Side-chain substitutions at the interface of an antibody Fv with human COA8

The target was human cytochrome c oxidase assembly factor 8 (COA8): APERGAERRDTAPSGVSRFCPPRKSCHDWIGPPDKYSNLRPVHFYIPENESPLEQKLRKLRQETQEWNQQFWANQNLTFSKEKEEFIHSRLKTKGLGLRTESGQKATLNAEEMADFYKEFLSKNFQKHMYYNRDWYKRNFAITFFMGKVALERIWNKLKQKQKKRSN

The starting binder was an antibody Fv: VH: EVQLVESGGGLVQPGRSLRLSCAASGFTFSSYAMNWVRQAPGKGLEWVSYISGSGGSTSYADSVQGRFTISRDNGKNSLYLQMNSLRAEDTALYFCTRDSEIGDWYMDVWGQGTMVTVSS VL: QSELTQPRSVSGSPGQSVTISCTGTSSNIGAGYDVHWYQQHPGKAPKLLISDNSNRPSGVPDRFSGSKSGNTASLTISGLQAEDEADYYCQSYDSSLDAYVFGTGTDVTVL

The predicted pose of the binder on its target:
């Protein structure tokens, strides 16, 4: 069956975005934004004759993407949870309920919400500093391996050209 | 000081389950992939399982595929190995190891191991 | 399971050199994957000795050296000392198994 017969339809959770790359793609390609991290995943092509160096680069890129998606998914979840907790705490201090008389969620004004944003940023400052450090380390390593792969490919093309001439 | 401390080993009967834990300290746990490696008494080293730093990628030796599950909790700096349907050949000292820095694929830090004995 | 082949034991007198071979296949060492070495004293956990074929981590004496050619890697201990008496394991990656693979291990005895 075309798109639905092969996808194990009964295992897909409702509300989860599933991205399926084209079958015979010979290139990396970028999917839609992940629902939780809001980052676009890269789906990496695996050539049949992938060298050890090419494989290390691909896995490094895959693991870096996973690490990055996990960080932002967790930060987004933590932000949402702490925002609701902050609002609930401030409403309770004011003696107010979680909903208005009309049934809408009670909210705080912009000045009160600014307090939350400042507290959240301050609380998470060190975590983001370590994230930035590790982000630069990972991207430097990726760039280095990309250079090594490029040199390997040039070398292999020269060897193939040399063998072709001798035959 | 970088440390890995394993726990949860013990004597179990074949077919039963056991869960190993590894507490990590002294480094940014979530930035490193982790492994389990085992050593049967008087025998050599055997790689068991791998998990990426985020936990998004896992792999297993053929001998444990489908029976063991590696997991991690980066909030608790902890690595786990759930071992189901245990067999006598799973008897070994189980080491928690930190995979090398990005892209090198070796184990630069080892715990002291926790002993698992599977016997009737 | 695929294992890298090492001699069962090697011995030498203090001050002599010993070499431990580690032979793989076309799906691991022969494919170009790096080889790493670990030292394990009795009752202790393994310790990284050589990474990336020949790199010595901080704290490893310079009498330990590694090399790789074709399907075979070698660990050489120059100027053998009593504390070098231990088991030694090589390790690489196997693409056909998608797995790390260890060598069979070598017991080094100092006479």
């Amino acid at each position: 069956a075309p798109e639905r017969g092969a996808e194990r339809r009964d295992t897909a959770p409702s509300g989860v975005s599933r991205f399926c790359p084209p079958r015979k793609s010979c290139h990396d390609w970028i999917g839609p934004p992940d629902k939780y991290s809001n980052l676009r995943p890269v789906h990496f092509y695996i050539p049949e004759n992938e060298s050890p160096l090419e494989q290390k680069l691909r896995k490094l890129r895959q693991e870096t993407q996973e690490w990055n998606q996990q960080f932002w998914a967790n930060q987004n979840l933590t932000f949402s949870k702490e925002k609701e907790e902050f609002i609930h705490s401030r409403l309770k201090t004011k003696g107010l309920g979680l909903r208005t008389e009309s049934g809408q969620k009670a909210t705080l004004n912009a000045e009160e919400m600014a307090d939350f944003y400042k507290e959240f940023l301050s609380k998470n400052f060190q975590k983001h500093m370590y994230y930035n450090r590790d982000w630069y380390k990972r991207n430097f390593a990726i760039t280095f391996f990309m250079g090594k792969v490029a040199l390997e490919r040039i070398w292999n093309k020269l060897k193939q050209k040399q063998k072709k001439r001798s035959n | 000081e970088v440390q890995l401390v394993e726990s949860g080993g013990g004597l179990v009967q074949p077919g039963r389950s056991l869960r190993l834990s590894c507490a990590a300290s002294g480094f940014t746990f979530s930035s490193y992939a982790m492994n389990w490696v085992r050593q049967a008494p008087g025998k050599g080293l055997e790689w068991v399982s791998y998990i990426s730093g985020s936990g998004g990628s896992t792999s297993y030796a053929d001998s444990v595929q489908g029976r063991f599950t590696i997991s991690r909790d980066n909030g608790k700096n902890s690595l786990y190995l759930q071992m189901n349907s245990l067999r006598a050949e799973d008897t070994a000292l189980y080491f928690c190891t930190r995979d090398s820095e990005i892209g090198d694929w070796y184990m630069d830090v080892w715990g002291q191991g926790t002993m698992v004995t599977v016997s009737s | 399971q695929s294992e890298l082949t090492q001699p069962r034991s090697v011995s030498g007198s203090p001050g002599q050199s010993v070499t431990i071979s580690c032979t793989g296949t076309s799906s691991n060492i022969g494919a170009g994957y790096d080889v790493h070495w670990y030292q394990q004293h009795p009752g202790k956990a393994p310790k990284l000795l050589i990474s990336d074929n020949s790199n010595r981590p901080s704290g490893v004496p310079d009498r330990f050296s590694g090399s790789k050619s074709g399907n075979t890697a070698s660990l050489t201990i120059s100027g053998l000392q009593a504390e070098d008496e231990a088991d030694y394991y090589c390790q690489s990656y196997d693409s056909s198994l998608d797995a790390y693979v260890f060598g069979t291990g070598t017991d080094v005895t100092v006479l």

The site was a helical surface drawn from target segments P52 to Q70 and Y130 to F145. In the starting complex, heavy-chain Y50, S52, S54 and S57 hydrogen-bonded to the acidic patch of target E63 and E66, while heavy-chain T28 and S31 bonded to target R133 and D134, respectively. Heavy-chain I102 and W105, in CDR-H3, supplied hydrophobic packing. Light-chain Y33 and Y93 bonded to target Q55, and light-chain D34 and D98 formed salt bridges with target K56 and K59.

All structures and binding outcomes described here were computed rather than measured. Residues are numbered sequentially along each chain. Each step modified the parent sequence, meaning the best design up to that point.

(1) The first step combined heavy-chain I102Y, M107F and V109Y. Only I102 had made steady contact, resting against target L60 and R138. In simulations of the complex, the variant bound slightly more favorably than the starting design and became the parent sequence. Y102 kept both contacts and also reached target K137 and A141. A broad ring plausibly suited the aliphatic stems of lysine and arginine, although its contribution was not isolated.

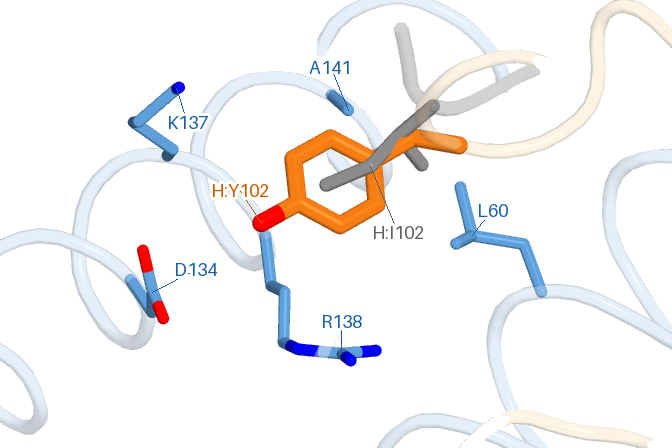
Heavy-chain I102Y (old side chain gray, new orange) with target L60, D134, K137, R138 and A141 (blue). In every panel, a dashed line is a polar contact in that particular model; the description keeps to bonds found in a majority of the models.

(2) Heavy-chain S31K, S54H and Y102D were made with light-chain A31M and S95M. Heavy-chain S31 had bonded to target D134 and R138, S54 to target E66 and Q70, and Y102 had covered the patch around target R138. Light-chain A31 had grazed target P52. The predicted effect on binding was severely detrimental. No reliable pose emerged, perhaps because polar anchors and aromatic packing were replaced together.

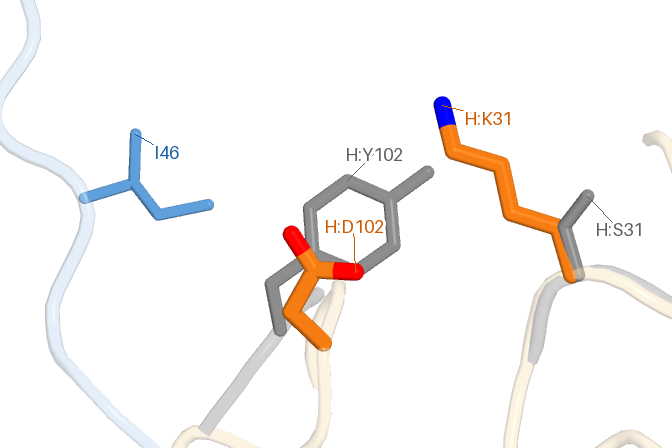
Heavy-chain Y102D and S31K with target I46, the parent superimposed on the variant's pose.

(3) This step introduced heavy-chain S30L, S31Y, E101A, Y102Q and G103Q. Besides the contacts of S31 and Y102, E101 had paired with target K137, while S30 and G103 had made only glancing contact. The set was predicted to reduce affinity greatly. The binder could not be placed with confidence, so loss of the ring at position 102 was only one possible cause.

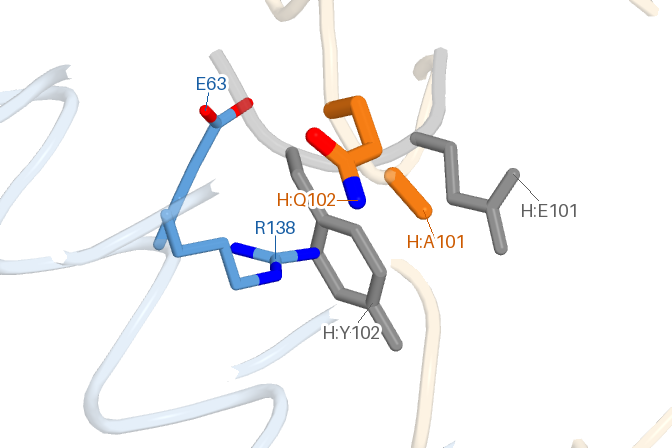
Heavy-chain Y102Q and E101A with target E63 and R138, the parent superimposed on the variant's pose.

(4) Heavy-chain T97A, S100T and Y106S altered CDR-H3 residues that had no lasting target contact. The modelled binder appeared to bind about as tightly, and the parent sequence was retained. Heavy-chain S54 and G56 gained hydrogen bonds to target E63 and E66, but heavy-chain E101 and Y102 lost hold of target K137, and E101 approached the like-charged target E63. These shifts may have cancelled out.

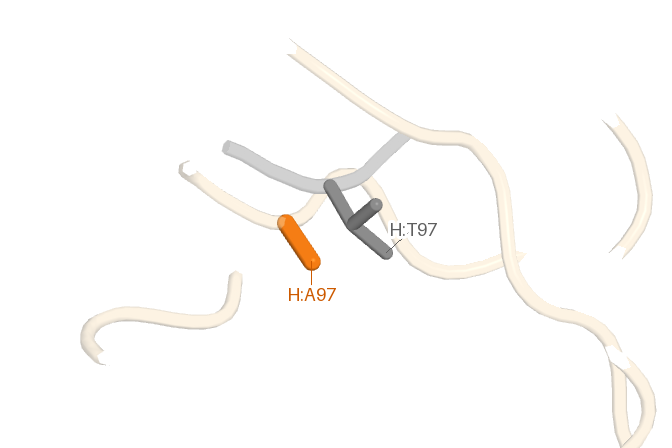
Heavy-chain T97A, with no target residue near enough to draw.

(5) Heavy-chain T97A was next paired with Y106A, again at positions without steady contact. The variant was a weaker predicted binder than the parent sequence. Heavy-chain S52 and S54 gained bonds to target E63, but S54 lost its bond to target E66, and heavy-chain Y102 and W105 lost packing on target K137 and K59. Since neither alanine engaged the target, the effect probably arose through loop shape.

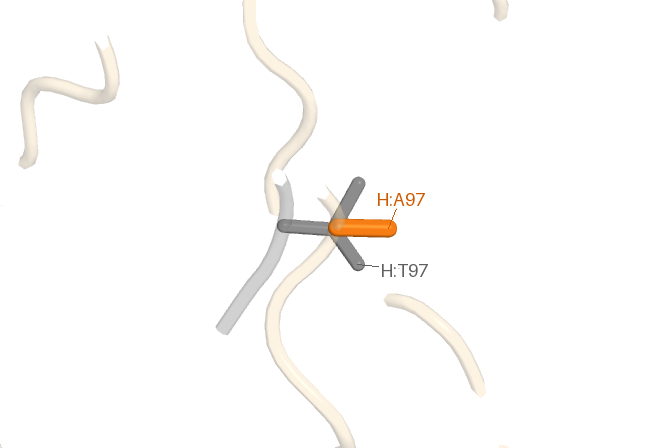
Heavy-chain T97A, with no target residue within drawing range.

(6) Heavy-chain T97A, S100T, D104S and Y106S were combined with light-chain D34E. Heavy-chain D104 had brushed target K56 and F145, and light-chain D34 had formed a salt bridge with that lysine. The calculations suggested stronger binding, and all five substitutions were carried forward. The new glutamate kept the bridge and S104 still brushed the lysine, while heavy-chain E101 moved from target K137 to E63. Comparison with step 4 pointed to D104S, D34E or both, but the contacts offered no clear reason.

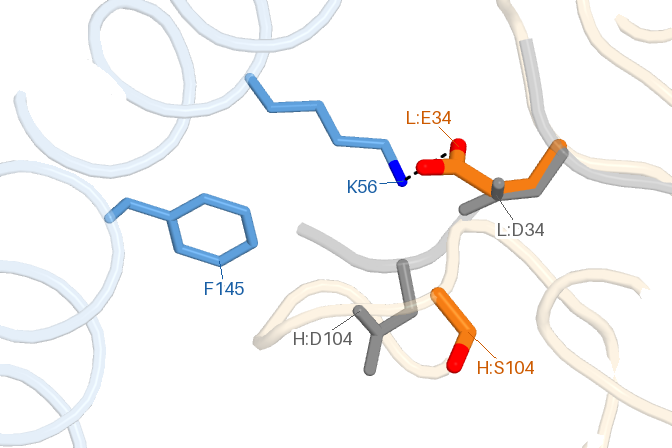
Light-chain D34E and heavy-chain D104S with target K56 and F145.

(7) Heavy-chain S30N accompanied light-chain E34D. The serine had lightly touched target W67, and the glutamate had paired with target K56. In simulations, the variant bound far less favorably than the parent sequence and had no dependable pose. Because earlier parents had accommodated light-chain D34, suspicion fell on the larger asparagine, though the mechanism was unclear.

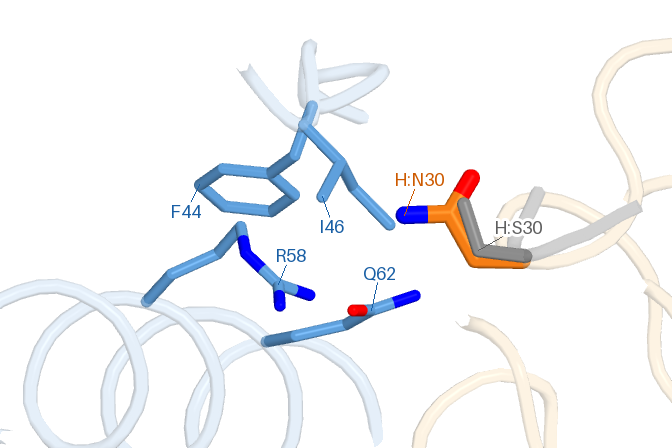
Heavy-chain S30N with target F44, I46, R58 and Q62, the parent superimposed on the variant's pose.

(8) Light-chain E34D was then made with light-chain D94E. E34 had bridged to target K56, whereas D94 had no steady partner. The computed effect was slightly detrimental, and the variant was set aside. D34 maintained the bridge and E94 gained nothing, leaving the small loss unexplained. Its mildness further implicated heavy-chain S30N in step 7.

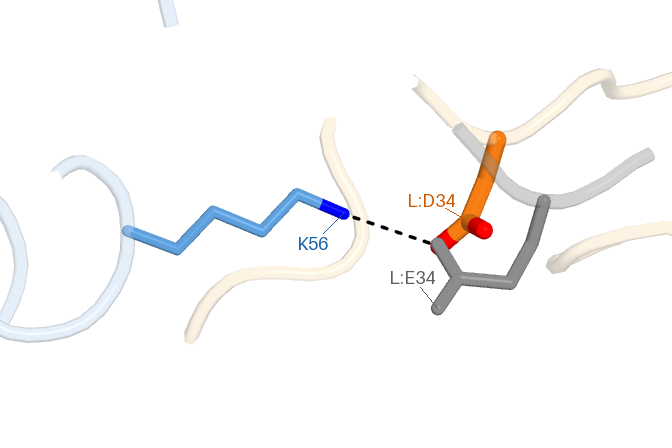
Light-chain E34D with target K56.

(9) Heavy-chain A33G, G53S, R98K and Y102W were joined by light-chain E34D, at the bridge to target K56. The backbone of heavy-chain G53 had bonded to target E63, and heavy-chain Y102 had lain against target K137 and R138. The combination was predicted to enhance affinity slightly and became the parent sequence. S53 sat loosely among target E63, W67, Q70 and R138, W102 only grazed target A141 and F145, and the bridge persisted. The gain may have arisen at target E63, which acquired a bond from heavy-chain Y50 and was relieved of the nearby charge of heavy-chain E101.

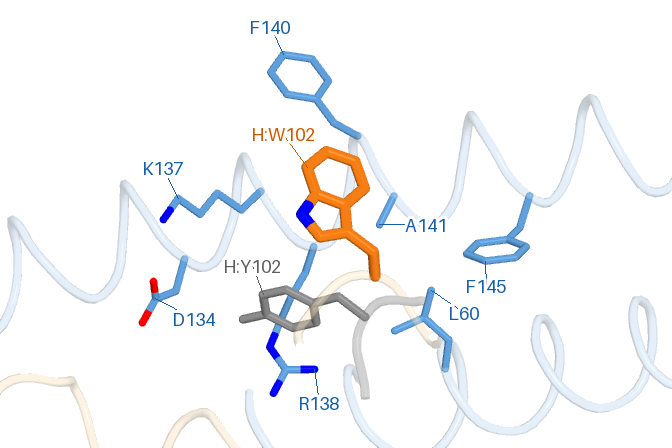
Heavy-chain Y102W with target L60, D134, K137, R138, F140, A141 and F145.

(10) Heavy-chain S53T and W102Y replaced those two lightly engaged residues. The modelled binder appeared to bind less tightly. Y102 recovered packing on target K137 and R138, and T53 remained in light contact, but heavy-chain S52 and S54 lost contacts with target E63, E66 and Q70. The branched threonine may have disturbed its CDR-H2 neighbours.

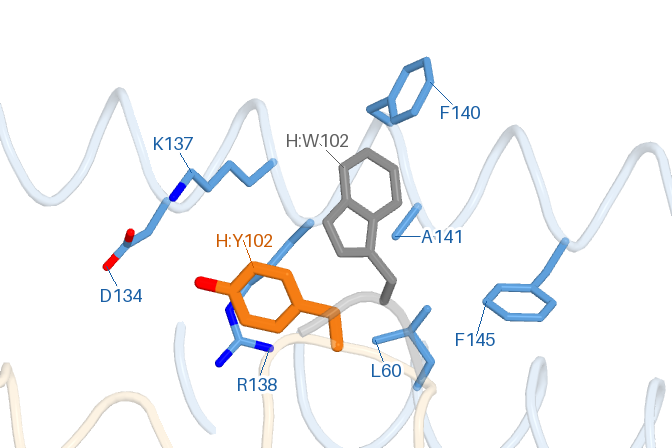
Heavy-chain W102Y with target L60, D134, K137, R138, F140, A141 and F145.

(11) Heavy-chain E101Y was made with W102Y. In the parent sequence, E101 had paired with target K137 and W102 had skimmed target A141 and F145. The variant was a roughly equivalent predicted binder and was not adopted. Y101 hydrogen-bonded to target D134 and the R138 backbone and lay against K137 and R138, while heavy-chain Y102 rested on target A141. These contacts apparently only compensated for the lost salt bridge.

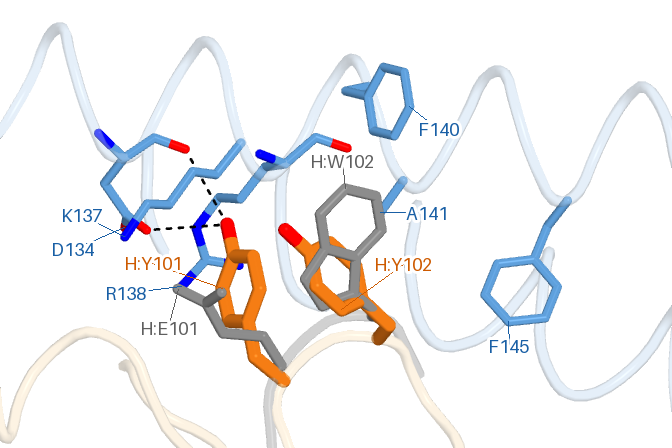
Heavy-chain W102Y and E101Y with target D134, K137, R138, F140, A141 and F145.

(12) Heavy-chain T28F, S104E and W105Q were combined with light-chain Y33T. Heavy-chain T28 had bonded to target R133, S104 had brushed target K56, and W105 had spanned target Q55, K56 and K59. Light-chain Y33 had engaged target P52 and Q55. The calculations suggested weaker binding. The pose shifted, with heavy-chain F28 meeting target Y130 and Q105 retaining only target K56. Neither heavy-chain E104 nor light-chain T33 made steady contact, and light-chain D34 lost its salt bridge. Removing both aromatic rings probably loosened this end of the interface.

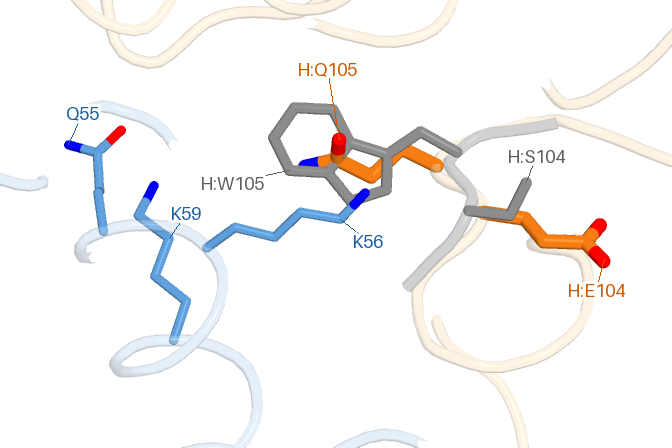
Heavy-chain W105Q and S104E with target Q55, K56 and K59.

(13) Heavy-chain S53H was paired with W102Y. S53 had sat among target E63, W67, Q70 and R138, and W102 beside target A141 and F145. In simulations, the variant bound far less favorably, without a trustworthy pose. Since Y102 had been tolerated elsewhere, histidine was probably too bulky for position 53, consistent with the milder loss seen with threonine.

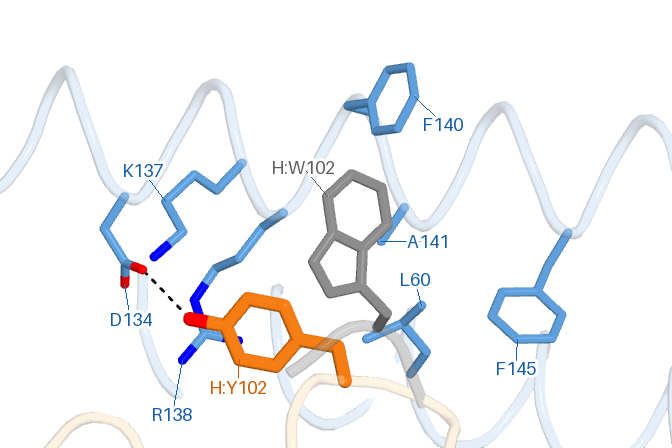
Heavy-chain W102Y beside target L60, D134, K137, R138, F140, A141 and F145.

(14) Heavy-chain T100S, W102Y and S104D restored earlier residues. T100 had lacked steady contact, and W102 and S104 had only skimmed the target. The predicted effect was about neutral, so the parent sequence stood. Y102 packed from target L60 to D134, K137 and R138 and hydrogen-bonded to D134 and R138, while heavy-chain N74 and W105 lost contacts with target Q70 and Q55. Richer contact at one position thus did not ensure a better design.

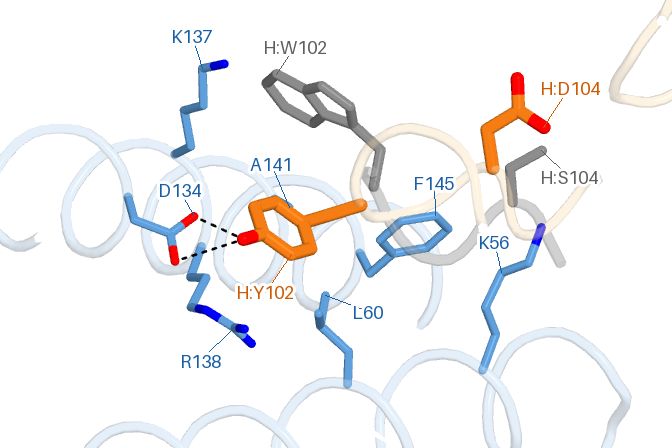
Heavy-chain W102Y and S104D with target K56, L60, D134, K137, R138, A141 and F145.

(15) Heavy-chain S59E, T100F and W102Y were made with light-chain D98E. Heavy-chain S59 and T100 had no steady partners, W102 had grazed target A141 and F145, and light-chain D98 had grazed target K59. The set was predicted to enhance affinity and was carried forward. Of the new residues, only Y102 engaged steadily, against target L60, K137 and R138. As W102Y had brought no gain in other combinations, its companions probably contributed, perhaps through loop conformation or longer-range electrostatics.

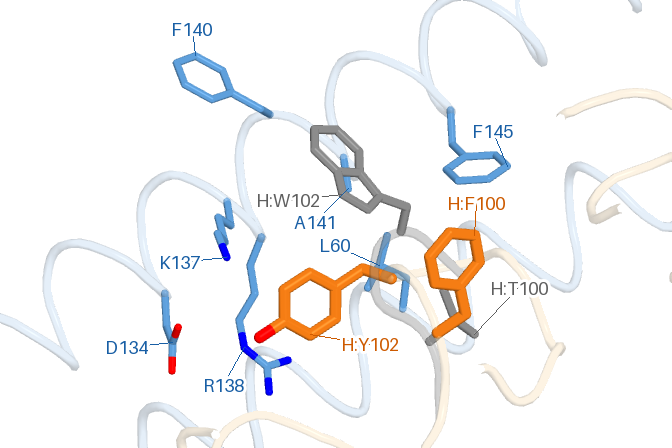
Heavy-chain W102Y and T100F with target L60, D134, K137, R138, F140, A141 and F145.

(16) Heavy-chain F100Y and Y102F accompanied light-chain E98D and A99G. Only heavy-chain Y102 had made steady contact, with target L60, K137 and R138. The modelled binder appeared to bind slightly more tightly and became the parent sequence. F102 stayed against target K137 and R138, suggesting that the hydroxyl was dispensable. Heavy-chain S31 exchanged a bond to target R133 for bonds to W67 and R138, and heavy-chain N74 regained target Q70. No single substitution could be credited.

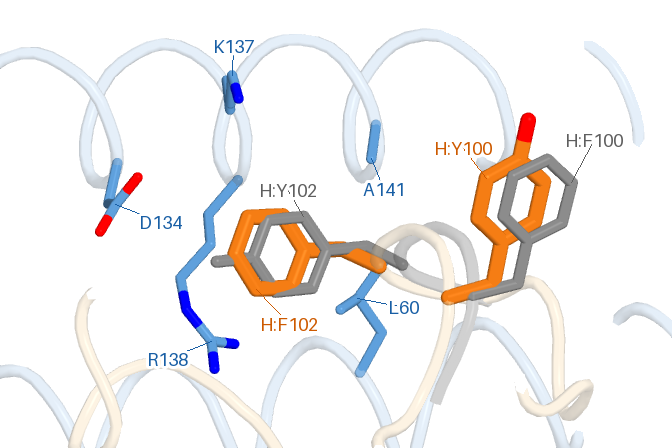
Heavy-chain Y102F and F100Y with target L60, D134, K137, R138 and A141.

(17) Heavy-chain S104T was paired with light-chain G99A. The serine had brushed target K56, and the glycine had no lasting contact. The variant was an essentially equivalent predicted binder, and the parent sequence was kept. Both new residues behaved like their predecessors, and gains at target E66 may have balanced losses at target Q55, K56 and W67.

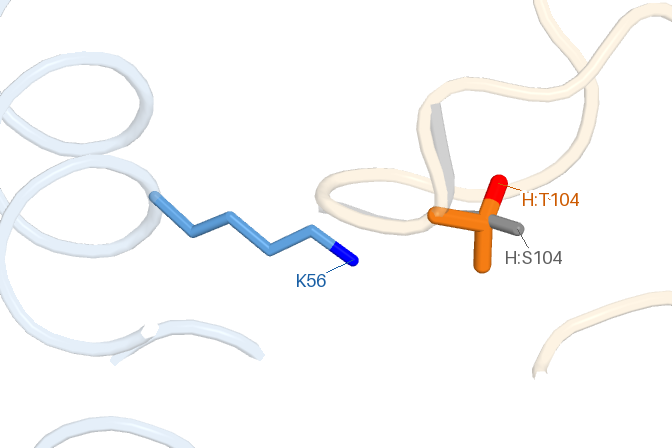
Heavy-chain S104T with target K56.

(18) Heavy-chain F102S was combined with light-chain G30E and G99A. The phenylalanine had lain against target K137 and R138, whereas neither glycine had a steady partner. The calculations suggested much weaker binding. S102 scarcely reached target L60 and R138, and heavy-chain T28, S31 and S53 lost bonds to target R133, W67 and R138. With G99A tolerated in step 17, loss of the ring was the likeliest cause, although G30E could not be excluded.

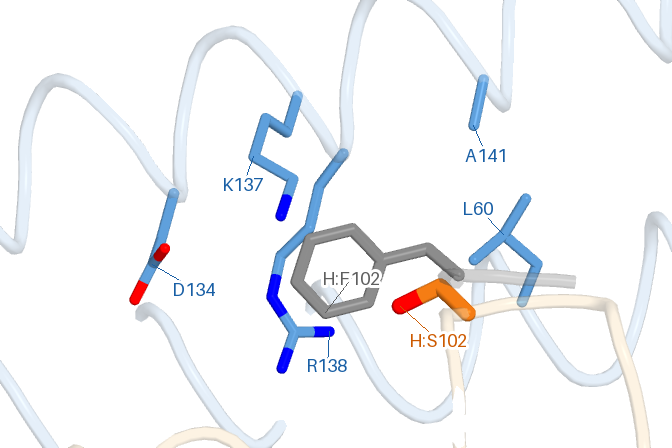
Heavy-chain F102S with target L60, D134, K137, R138 and A141.

The best design overall came from step 16 and was predicted, with a confidently modelled interface, to bind far better than the starting Fv: VH: EVQLVESGGGLVQPGRSLRLSCAASGFTFSSYGMNWVRQAPGKGLEWVSYISSSGGSTEYADSVQGRFTISRDNGKNSLYLQMNSLRAEDTALYFCAKDYEFGSWSFDYWGQGTMVTVSS VL: QSELTQPRSVSGSPGQSVTISCTGTSSNIGAGYDVHWYQQHPGKAPKLLISDNSNRPSGVPDRFSGSKSGNTASLTISGLQAEDEADYYCQSYDSSLDGYVFGTGTDVTVL

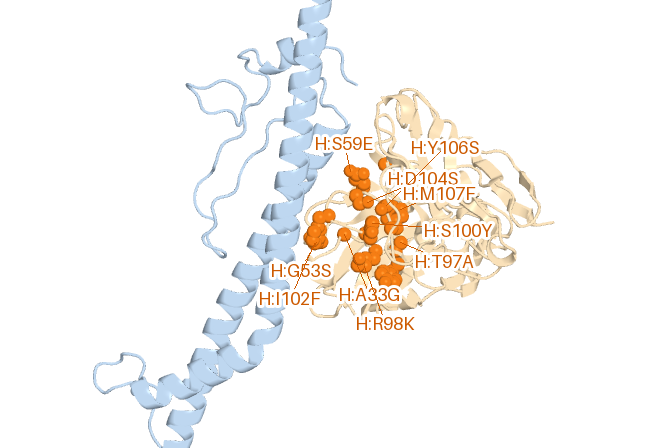
The final complex, with the target pale blue, the binder pale orange and side chains that differ from the start as orange spheres.

Taken together, the predictions favored aromatic packing against the target's long basic side chains, surrounded by small hydrogen-bonding residues. Heavy-chain position 102 was best served by a ring, with phenylalanine or tyrosine able to cover target K137 and R138. Heavy-chain W105 and light-chain Y33 and Y93 held the stretch from target P52 to K59. Heavy-chain T28 and S31 supplied bonds around target R133 and D134, while heavy-chain Y50, the serines at 52 to 54 and N74 engaged target E63, E66, Q70 and R138. Acidic residues completed the best model, with light-chain D34 and D52 facing target K56 and heavy-chain E59 facing target K59.

The predictions disfavored variants with a small or polar non-aromatic residue at heavy-chain 102, threonine or histidine at heavy-chain 53, larger replacements for heavy-chain S30 and S31, or joint loss of heavy-chain W105 and light-chain Y33. Positions without direct contact also appeared to matter, particularly in CDR-H3. Because every step changed several residues, these preferences remain inferences from combinations of substitutions.